Client: The target is small ribosomal subunit protein bS6, from Pseudomonadota.

Target sequence: MRHYEIVFLVHPDQSEQVPQMIERYRGMIESDGGHFHRLEDWGRRQLAYPIKKAHKAHYVLMNIECSSVALAELEDAFRFNDAVLRHLILARDEAVTSPSFLARDETDRRERSEETAEGEGEPDHSANEAVVTA

Starting binder: SREEAERAFRVFLISAYLAGYPDASTEGAERFFANLSEEDIRKMIEYMESQGVPPEEIYEVAIEYYAGNPSLAALFRRVYREYYEEQQ

Modelled complex:
Amino acid sequence: MRHYEIVFLVHPDQSEQVPQMIERYRGMIESDGGHFHRLEDWGRRQLAYPIKKAHKAHYVLMNIECSSVALAELEDAFRFNDAVLRHLILARDEAVTSPSFLARDETDRRERSEETAEGEGEPDHSANEAVVTA
Amino acid sequence: SREEAERAFRVFLISAYLAGYPDASTEGAERFFANLSEEDIRKMIEYMESQGVPPEEIYEVAIEYYAGNPSLAALFRRVYREYYEEQQ
């Protein structure tokens, strides 16, 4: 199984569906032996650029561990749900240049920052490691 | 707050990529994020500012993000300096 960081954007008029969508996706992933490591429901947020003429979207971030089969099923669920404006799936093993702060739960970032012993001395790169794409 | 700054940064990157690239992919996103233009960085700063992020948090979040990409970090530092000097 591989680790993925997944973002999906839901049309703001369909925000009320998000909790049910999340529970469905959790079921799909966990029934195949996968795990949800992090879920962030950010609610409706102003977009930096319009997407399909929407200027806001309900933004959900998930860090999951799943098989490629389960991932394909999840991706199909996004594609066939008209409420999902766009989605993006990032493989954590492929995000060498992505910043670690986008995967903070997973990367021990707090130990590398200027906080206690965790600094950002090297936390990622710049944008190289945990790059989350929109 | 730092959390809001990080969210604004993530929203910028995600919306900029998805708005400009109809056929989104992991590889395309990683290339876009690793190769932000000066204009992209200026828009990032503007967007984060519009979301109420103070300049110091914009800097800290972006530099943390670019830690593994020295050329992009250098570009960001220059654009950031120029942006706030223009505000004077």

Consultant: The structures and binding effects are all computed, not measured, and may be mistaken.

Client: What happens with binder Glu6 to Arg and Arg7 to Asn?

Consultant: The mutant scores level with the start, which remains the incumbent, the design each change is made on. Position 6 trades a salt bridge to target Arg104 for a glancing touch on Leu102. Binder Asn7 still meets target Trp42 and removes a positive charge near Arg45. Lost attraction and relieved repulsion may cancel. Binder Tyr21 and Pro22 also lose their backbone hydrogen bonds to target Arg86.

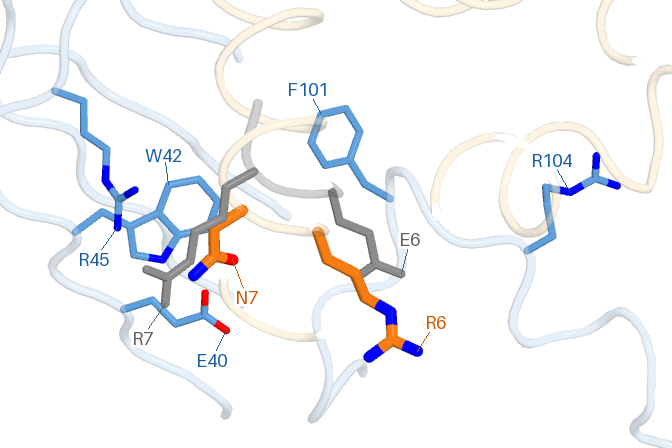
Glu6 to Arg and Arg7 to Asn, old side chains gray and new ones orange, with target Trp42, Arg45 and Arg104 in blue. These views use one predicted model apiece and draw its polar contacts as dashes; the discussion ignores those that don't recur across predictions.

Client: How about Leu18 to Ala?

Consultant: That is expected to reduce affinity, so leucine stays. It rests against target Leu9 and Arg86, whereas alanine keeps the Arg86 contact and backbone hydrogen bond but no longer reaches Leu9. A methyl group probably fills too little space here.

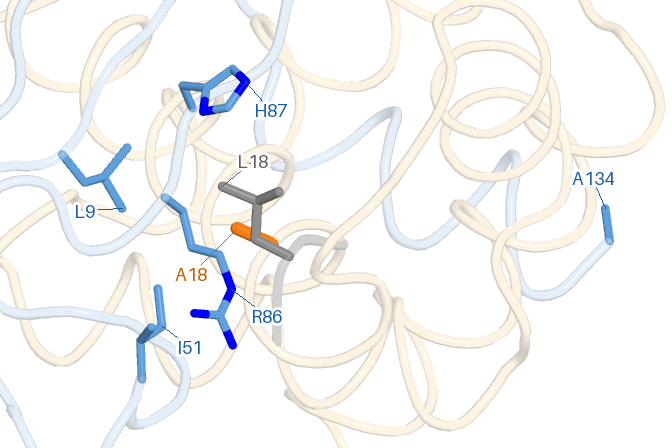
Leu18 to Ala, near target Leu9, Ile51 and Arg86.

Client: And Leu18 to Tyr?

Consultant: The predicted effect is neutral, and the incumbent stands. Tyrosine also misses target Leu9, but lies against Arg86 and hydrogen-bonds to the His87 backbone, while binder Arg7 gains a salt bridge to target Glu40. Leu9 contact thus seems dispensable when a large side chain finds other partners.

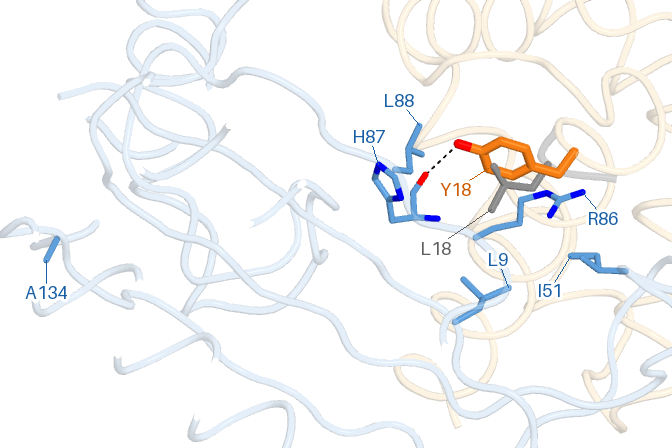
Leu18 to Tyr, near target Leu9, Arg86 and His87.

Client: What does Val11 to Lys do?

Consultant: It is strongly disfavored by the calculation and is dropped. Valine, on the binder's first helix, nestles against target Trp42 and Tyr59. The mutant cannot be placed reliably, so its contacts are unknown, but burying a long, charged side chain against those rings is probably costly.

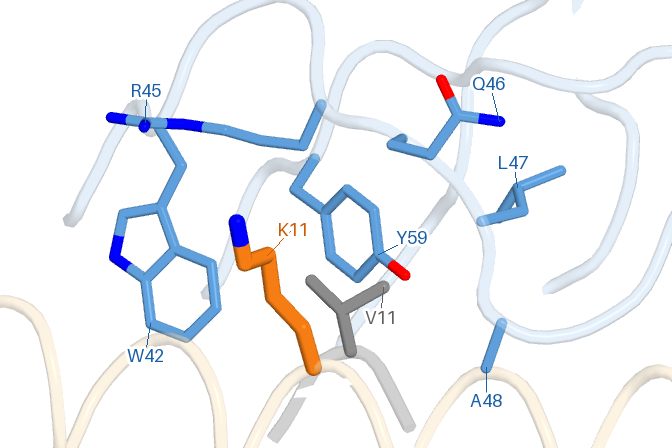
Val11 to Lys, with target Trp42, Arg45 and Tyr59.

Client: What about Phe9 to Leu with Ala19 to Met?

Consultant: The pair scores below the incumbent and is not kept. Neither residue at position 9 consistently touches the target, and methionine meets target Tyr49 as alanine did. The binder shifts, and its Arg10 leaves target Leu102, but the contacts don't show which change is responsible.

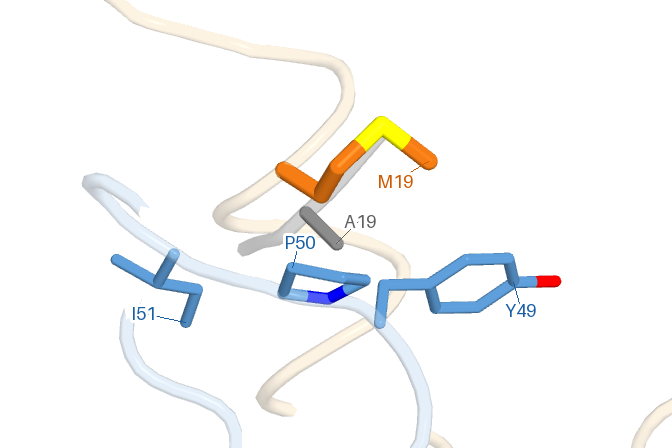
Ala19 to Met, beside target Tyr49, Pro50 and Ile51.

Client: And Glu4 to Gly with Glu6 to Lys?

Consultant: Predicted affinity is about the same, so neither is adopted. Position 4 has no lasting target contact either way, and lysine gives up the salt bridge to target Arg104. The backbones of binder Leu18, Tyr21 and Pro22 also lose their hydrogen bonds to target Arg86, suggesting that these polar links are not decisive here.

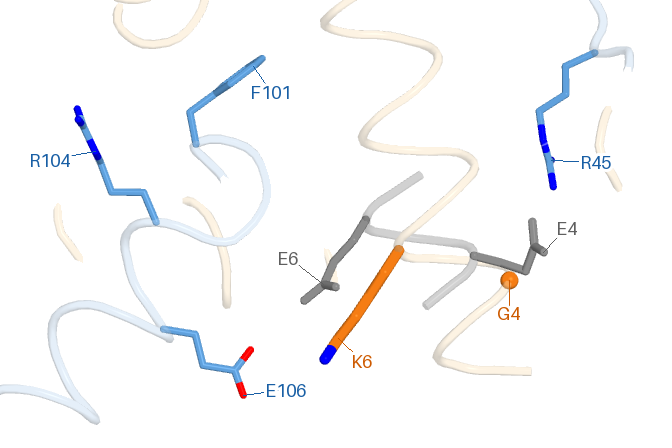
Glu4 to Gly and Glu6 to Lys, with target Arg45, Phe101 and Arg104.

Client: How does Thr26 to Ser fare?

Consultant: It is expected to enhance affinity, and this mutant becomes the incumbent. On the binder's second helix, both residues touch target Leu90, but the hydrogen bond moves along the target backbone from Ile89 to Ala91. Binder Arg10 also gains a salt bridge to target Glu5. Shedding a methyl group may let the helix settle more comfortably against that strand.

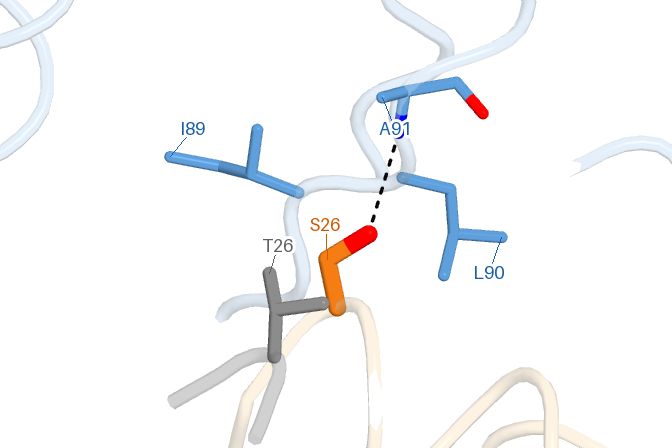
Thr26 to Ser, alongside target Ile89, Leu90 and Ala91.

Client: With Ser26 in place, what about Tyr21 to Trp?

Consultant: The predicted effect is negative, so tyrosine stays. This loop position loses its backbone hydrogen bond to target Arg86, and tryptophan finds no stable partner. The bridge from binder Arg10 to target Glu5 goes too. Earlier mutants lost that hydrogen bond without penalty, so the bulkier ring may instead act by shifting the binder.

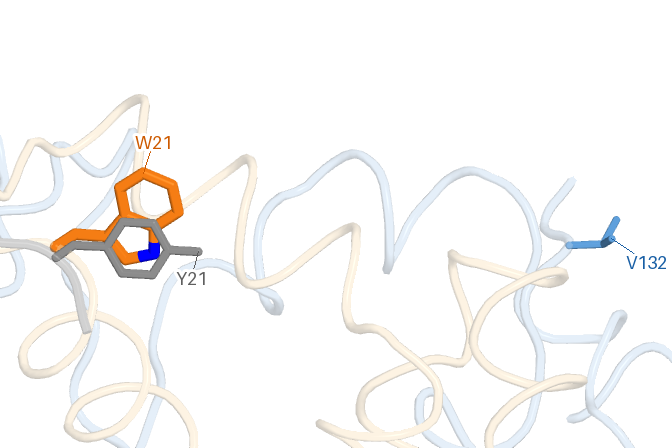
Tyr21 to Trp, with target Val132.

Client: What comes of Glu3 to Ile?

Consultant: It scores far above the incumbent and is carried forward with Ser26. Neither side chain, near the start of the first helix, holds a contact with the target. The binder repositions, and its Glu30 gains a salt bridge to target Arg92, but the contacts don't readily explain so large an effect.

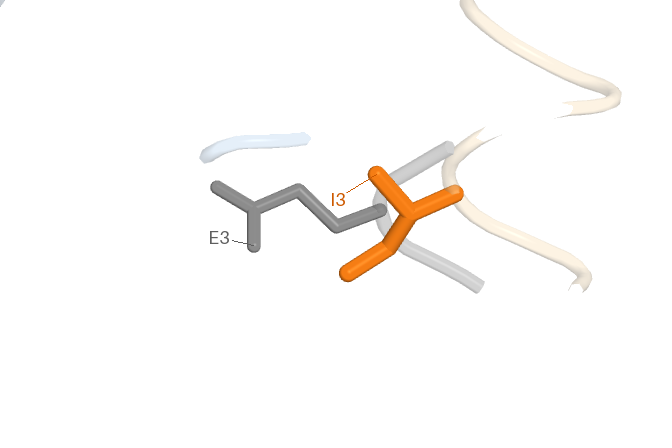
Glu3 to Ile, with no target residue close enough to draw.

Client: How about Ala29 to Gly with Gln51 to His?

Consultant: Together they are predicted to destabilize the complex greatly, and both are discarded. Glycine loses alanine's contact with target Leu88, and histidine only grazes target Gln46, where glutamine sat snugly. The links from binder Ser26 to target Ala91 and binder Glu30 to target Arg92 vanish, despite some new nonpolar contacts elsewhere. Glycine may loosen the second helix, though neither change is seen alone.

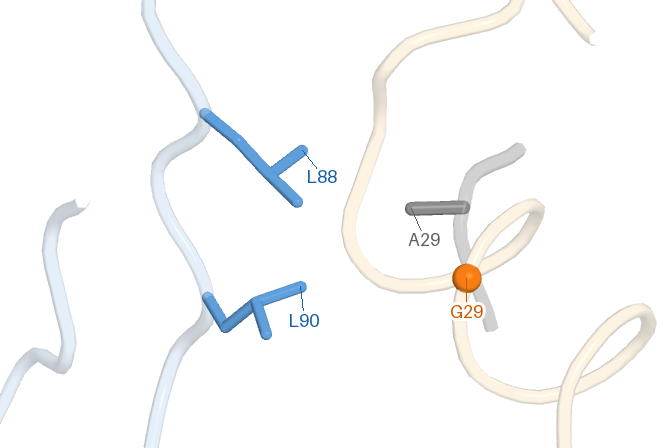
Ala29 to Gly, near target Leu88 and Leu90.

Client: And Pro22 to Tyr?

Consultant: That is expected to reduce affinity sharply, so proline stays. Tyrosine leans on target Arg86, but the backbone hydrogen bonds to that arginine from binder positions 18, 21 and 22 disappear. The mutant with Gly4 and Lys6 lost those harmlessly, so the cost may lie in removing proline's restraint on the loop or in accommodating a large ring.

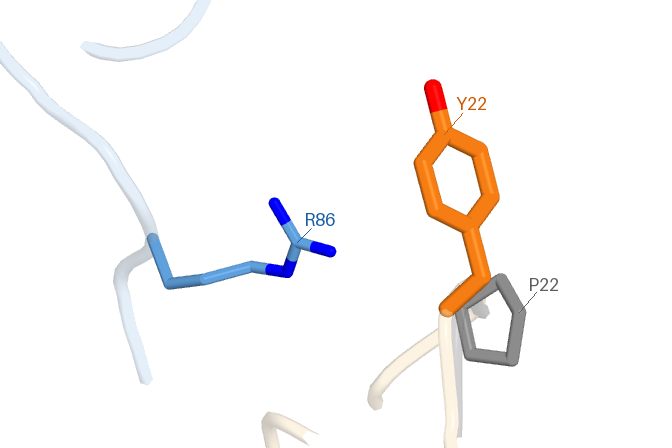
Pro22 to Tyr, beside target Arg86.

Client: What about Ser15 to Asn with Ala19 to Trp?

Consultant: This mutant is favored by the calculation and becomes the incumbent. Serine touched target Leu47 and hydrogen-bonded to the Ala48 backbone. Asparagine keeps both interactions, touches target Tyr49 and bonds to its backbone too, as suits a longer amide facing an exposed loop. Tryptophan, like alanine, meets Tyr49, but offers a broader surface. Binder Arg2 and Ile14 gain contacts with target Leu102 and Leu88, respectively, and the backbone of binder Val11 bonds to target Tyr59. The credit cannot be divided between the changes.

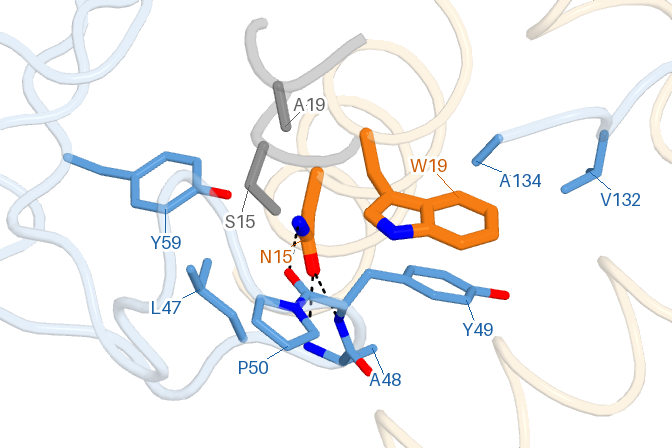
Ser15 to Asn and Ala19 to Trp, with target Leu47, Ala48 and Tyr49.

Client: What does Ala67 to Arg do?

Consultant: It scores about even with the incumbent and is left out. Neither residue in this binder loop engages the target steadily, so the added charge seems to have no partner.

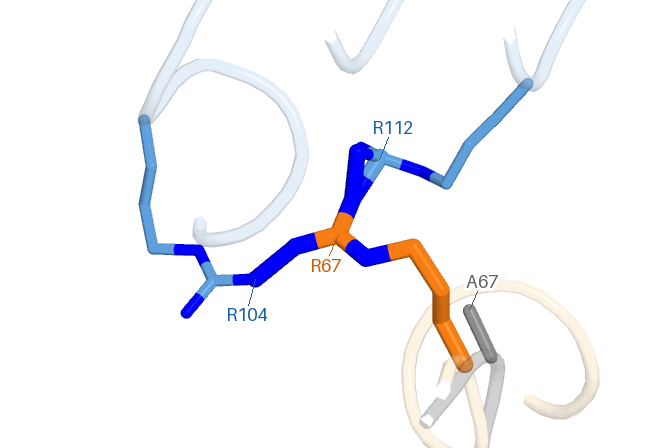
Ala67 to Arg, with the old binder laid onto the new pose, near target Arg104 and Arg112.

Client: And Gln51 to Ile?

Consultant: The calculation has no clear preference, so glutamine remains. In the incumbent, this third-helix residue only brushes target Gln46, and isoleucine does likewise. That tolerance hints that glycine drove the loss in the Gly29 and His51 mutant, although histidine could behave differently from isoleucine.

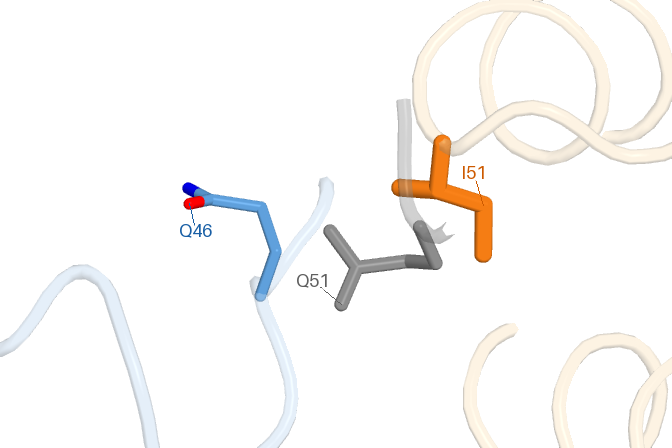
Gln51 to Ile, beside target Gln46.

Client: How do Ala16 to Ile and Lys43 to Leu fare together?

Consultant: The predicted effect is strongly negative, and the incumbent holds. Position 16 still sits against target Tyr49, and position 43 still skims it. However, binder Phe12 loses that tyrosine, while binder Arg2 and Ile14 lose target Leu102 and Leu88. Branched isoleucine may crowd a spot suited to alanine, but the leucine could also contribute.

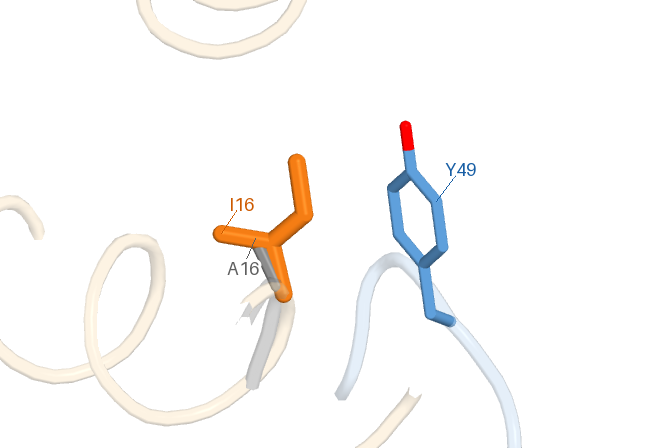
Ala16 to Ile, with the old binder laid onto the new pose, beside target Tyr49.

Client: What about Gly68 to Leu?

Consultant: Affinity is expected to stay much the same, and glycine is retained. This loop position has no persistent target contact before or after. Binder Arg2 and Ile14 again lose target Leu102 and Leu88, so those losses alone probably don't explain the previous result. Binder Arg10 also moves away from the like charge of target Arg92.

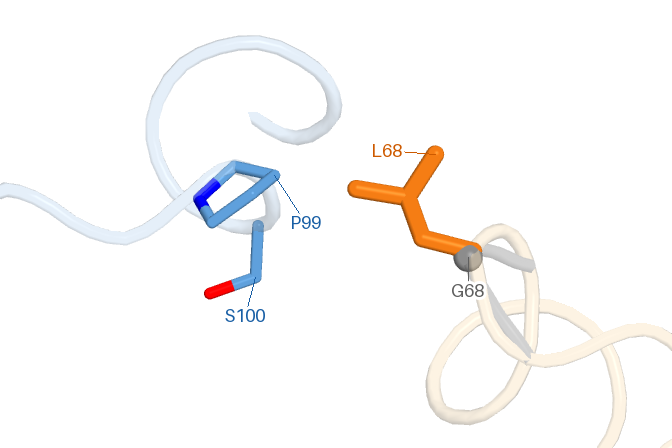
Gly68 to Leu, with the old binder laid onto the new pose, near target Pro99 and Ser100.

Client: And Phe12 to Trp?

Consultant: It roughly ties with the incumbent and is not adopted. Phenylalanine touches target Ala48 and Tyr49, while tryptophan keeps only Tyr49, and binder Arg2 slips off target Leu102. Either aromatic ring appears adequate against the tyrosine.

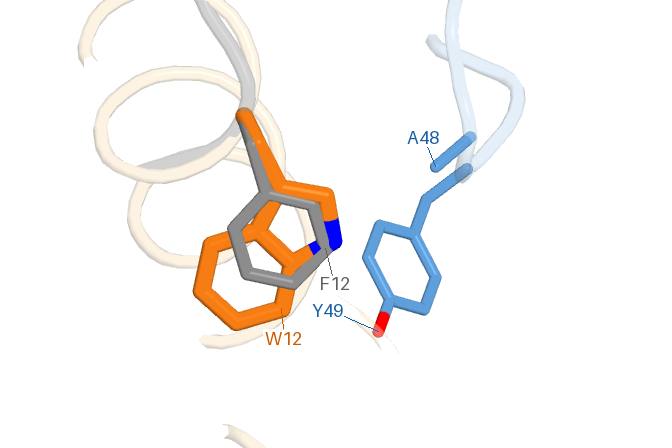
Phe12 to Trp, with the old binder laid onto the new pose, beside target Ala48 and Tyr49.

Client: Which design comes out best overall?

Consultant: The one combining Glu3 to Ile, Ser15 to Asn, Ala19 to Trp and Thr26 to Ser. It scores far above the start, and its interface is predicted with confidence.

Its sequence: SRIEAERAFRVFLINAYLWGYPDASSEGAERFFANLSEEDIRKMIEYMESQGVPPEEIYEVAIEYYAGNPSLAALFRRVYREYYEEQQ

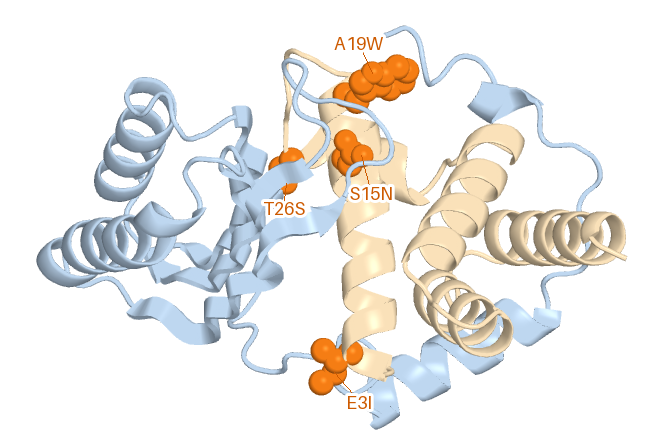
The whole final complex, target pale blue and binder pale orange, with side chains that differ from the start as orange spheres.

Client: So what does this target want from a binder?

Consultant: The predictions favor a helix with a nonpolar face against the target's strands. Binder Val11 meets target Trp42 and Tyr59, binder Ile14 and Tyr17 cover target Leu88, and position 18 does better with leucine or tyrosine than with alanine. Along the target loop from Leu47 to Tyr49, they favor an aromatic residue at binder position 12, alanine at 16, and Asn15 for backbone hydrogen bonds, paired with Trp19.

On the second helix, they favor small residues, with binder Ser26 and Ala29 against the target strand from Leu88 to Ala91. Around this core, binder Arg10 and Glu30 pair with target Glu5 and Arg92. Isoleucine is strongly preferred to glutamate at binder position 3, for unclear reasons, while positions 6, 67 and 68 appear tolerant.

The predictions argue against lysine at binder position 11 and against swapping the loop's Tyr21 or Pro22 for larger rings. They also disfavor Gly29 with His51, Ile16 with Leu43, and Leu9 with Met19, each judged only as a pair.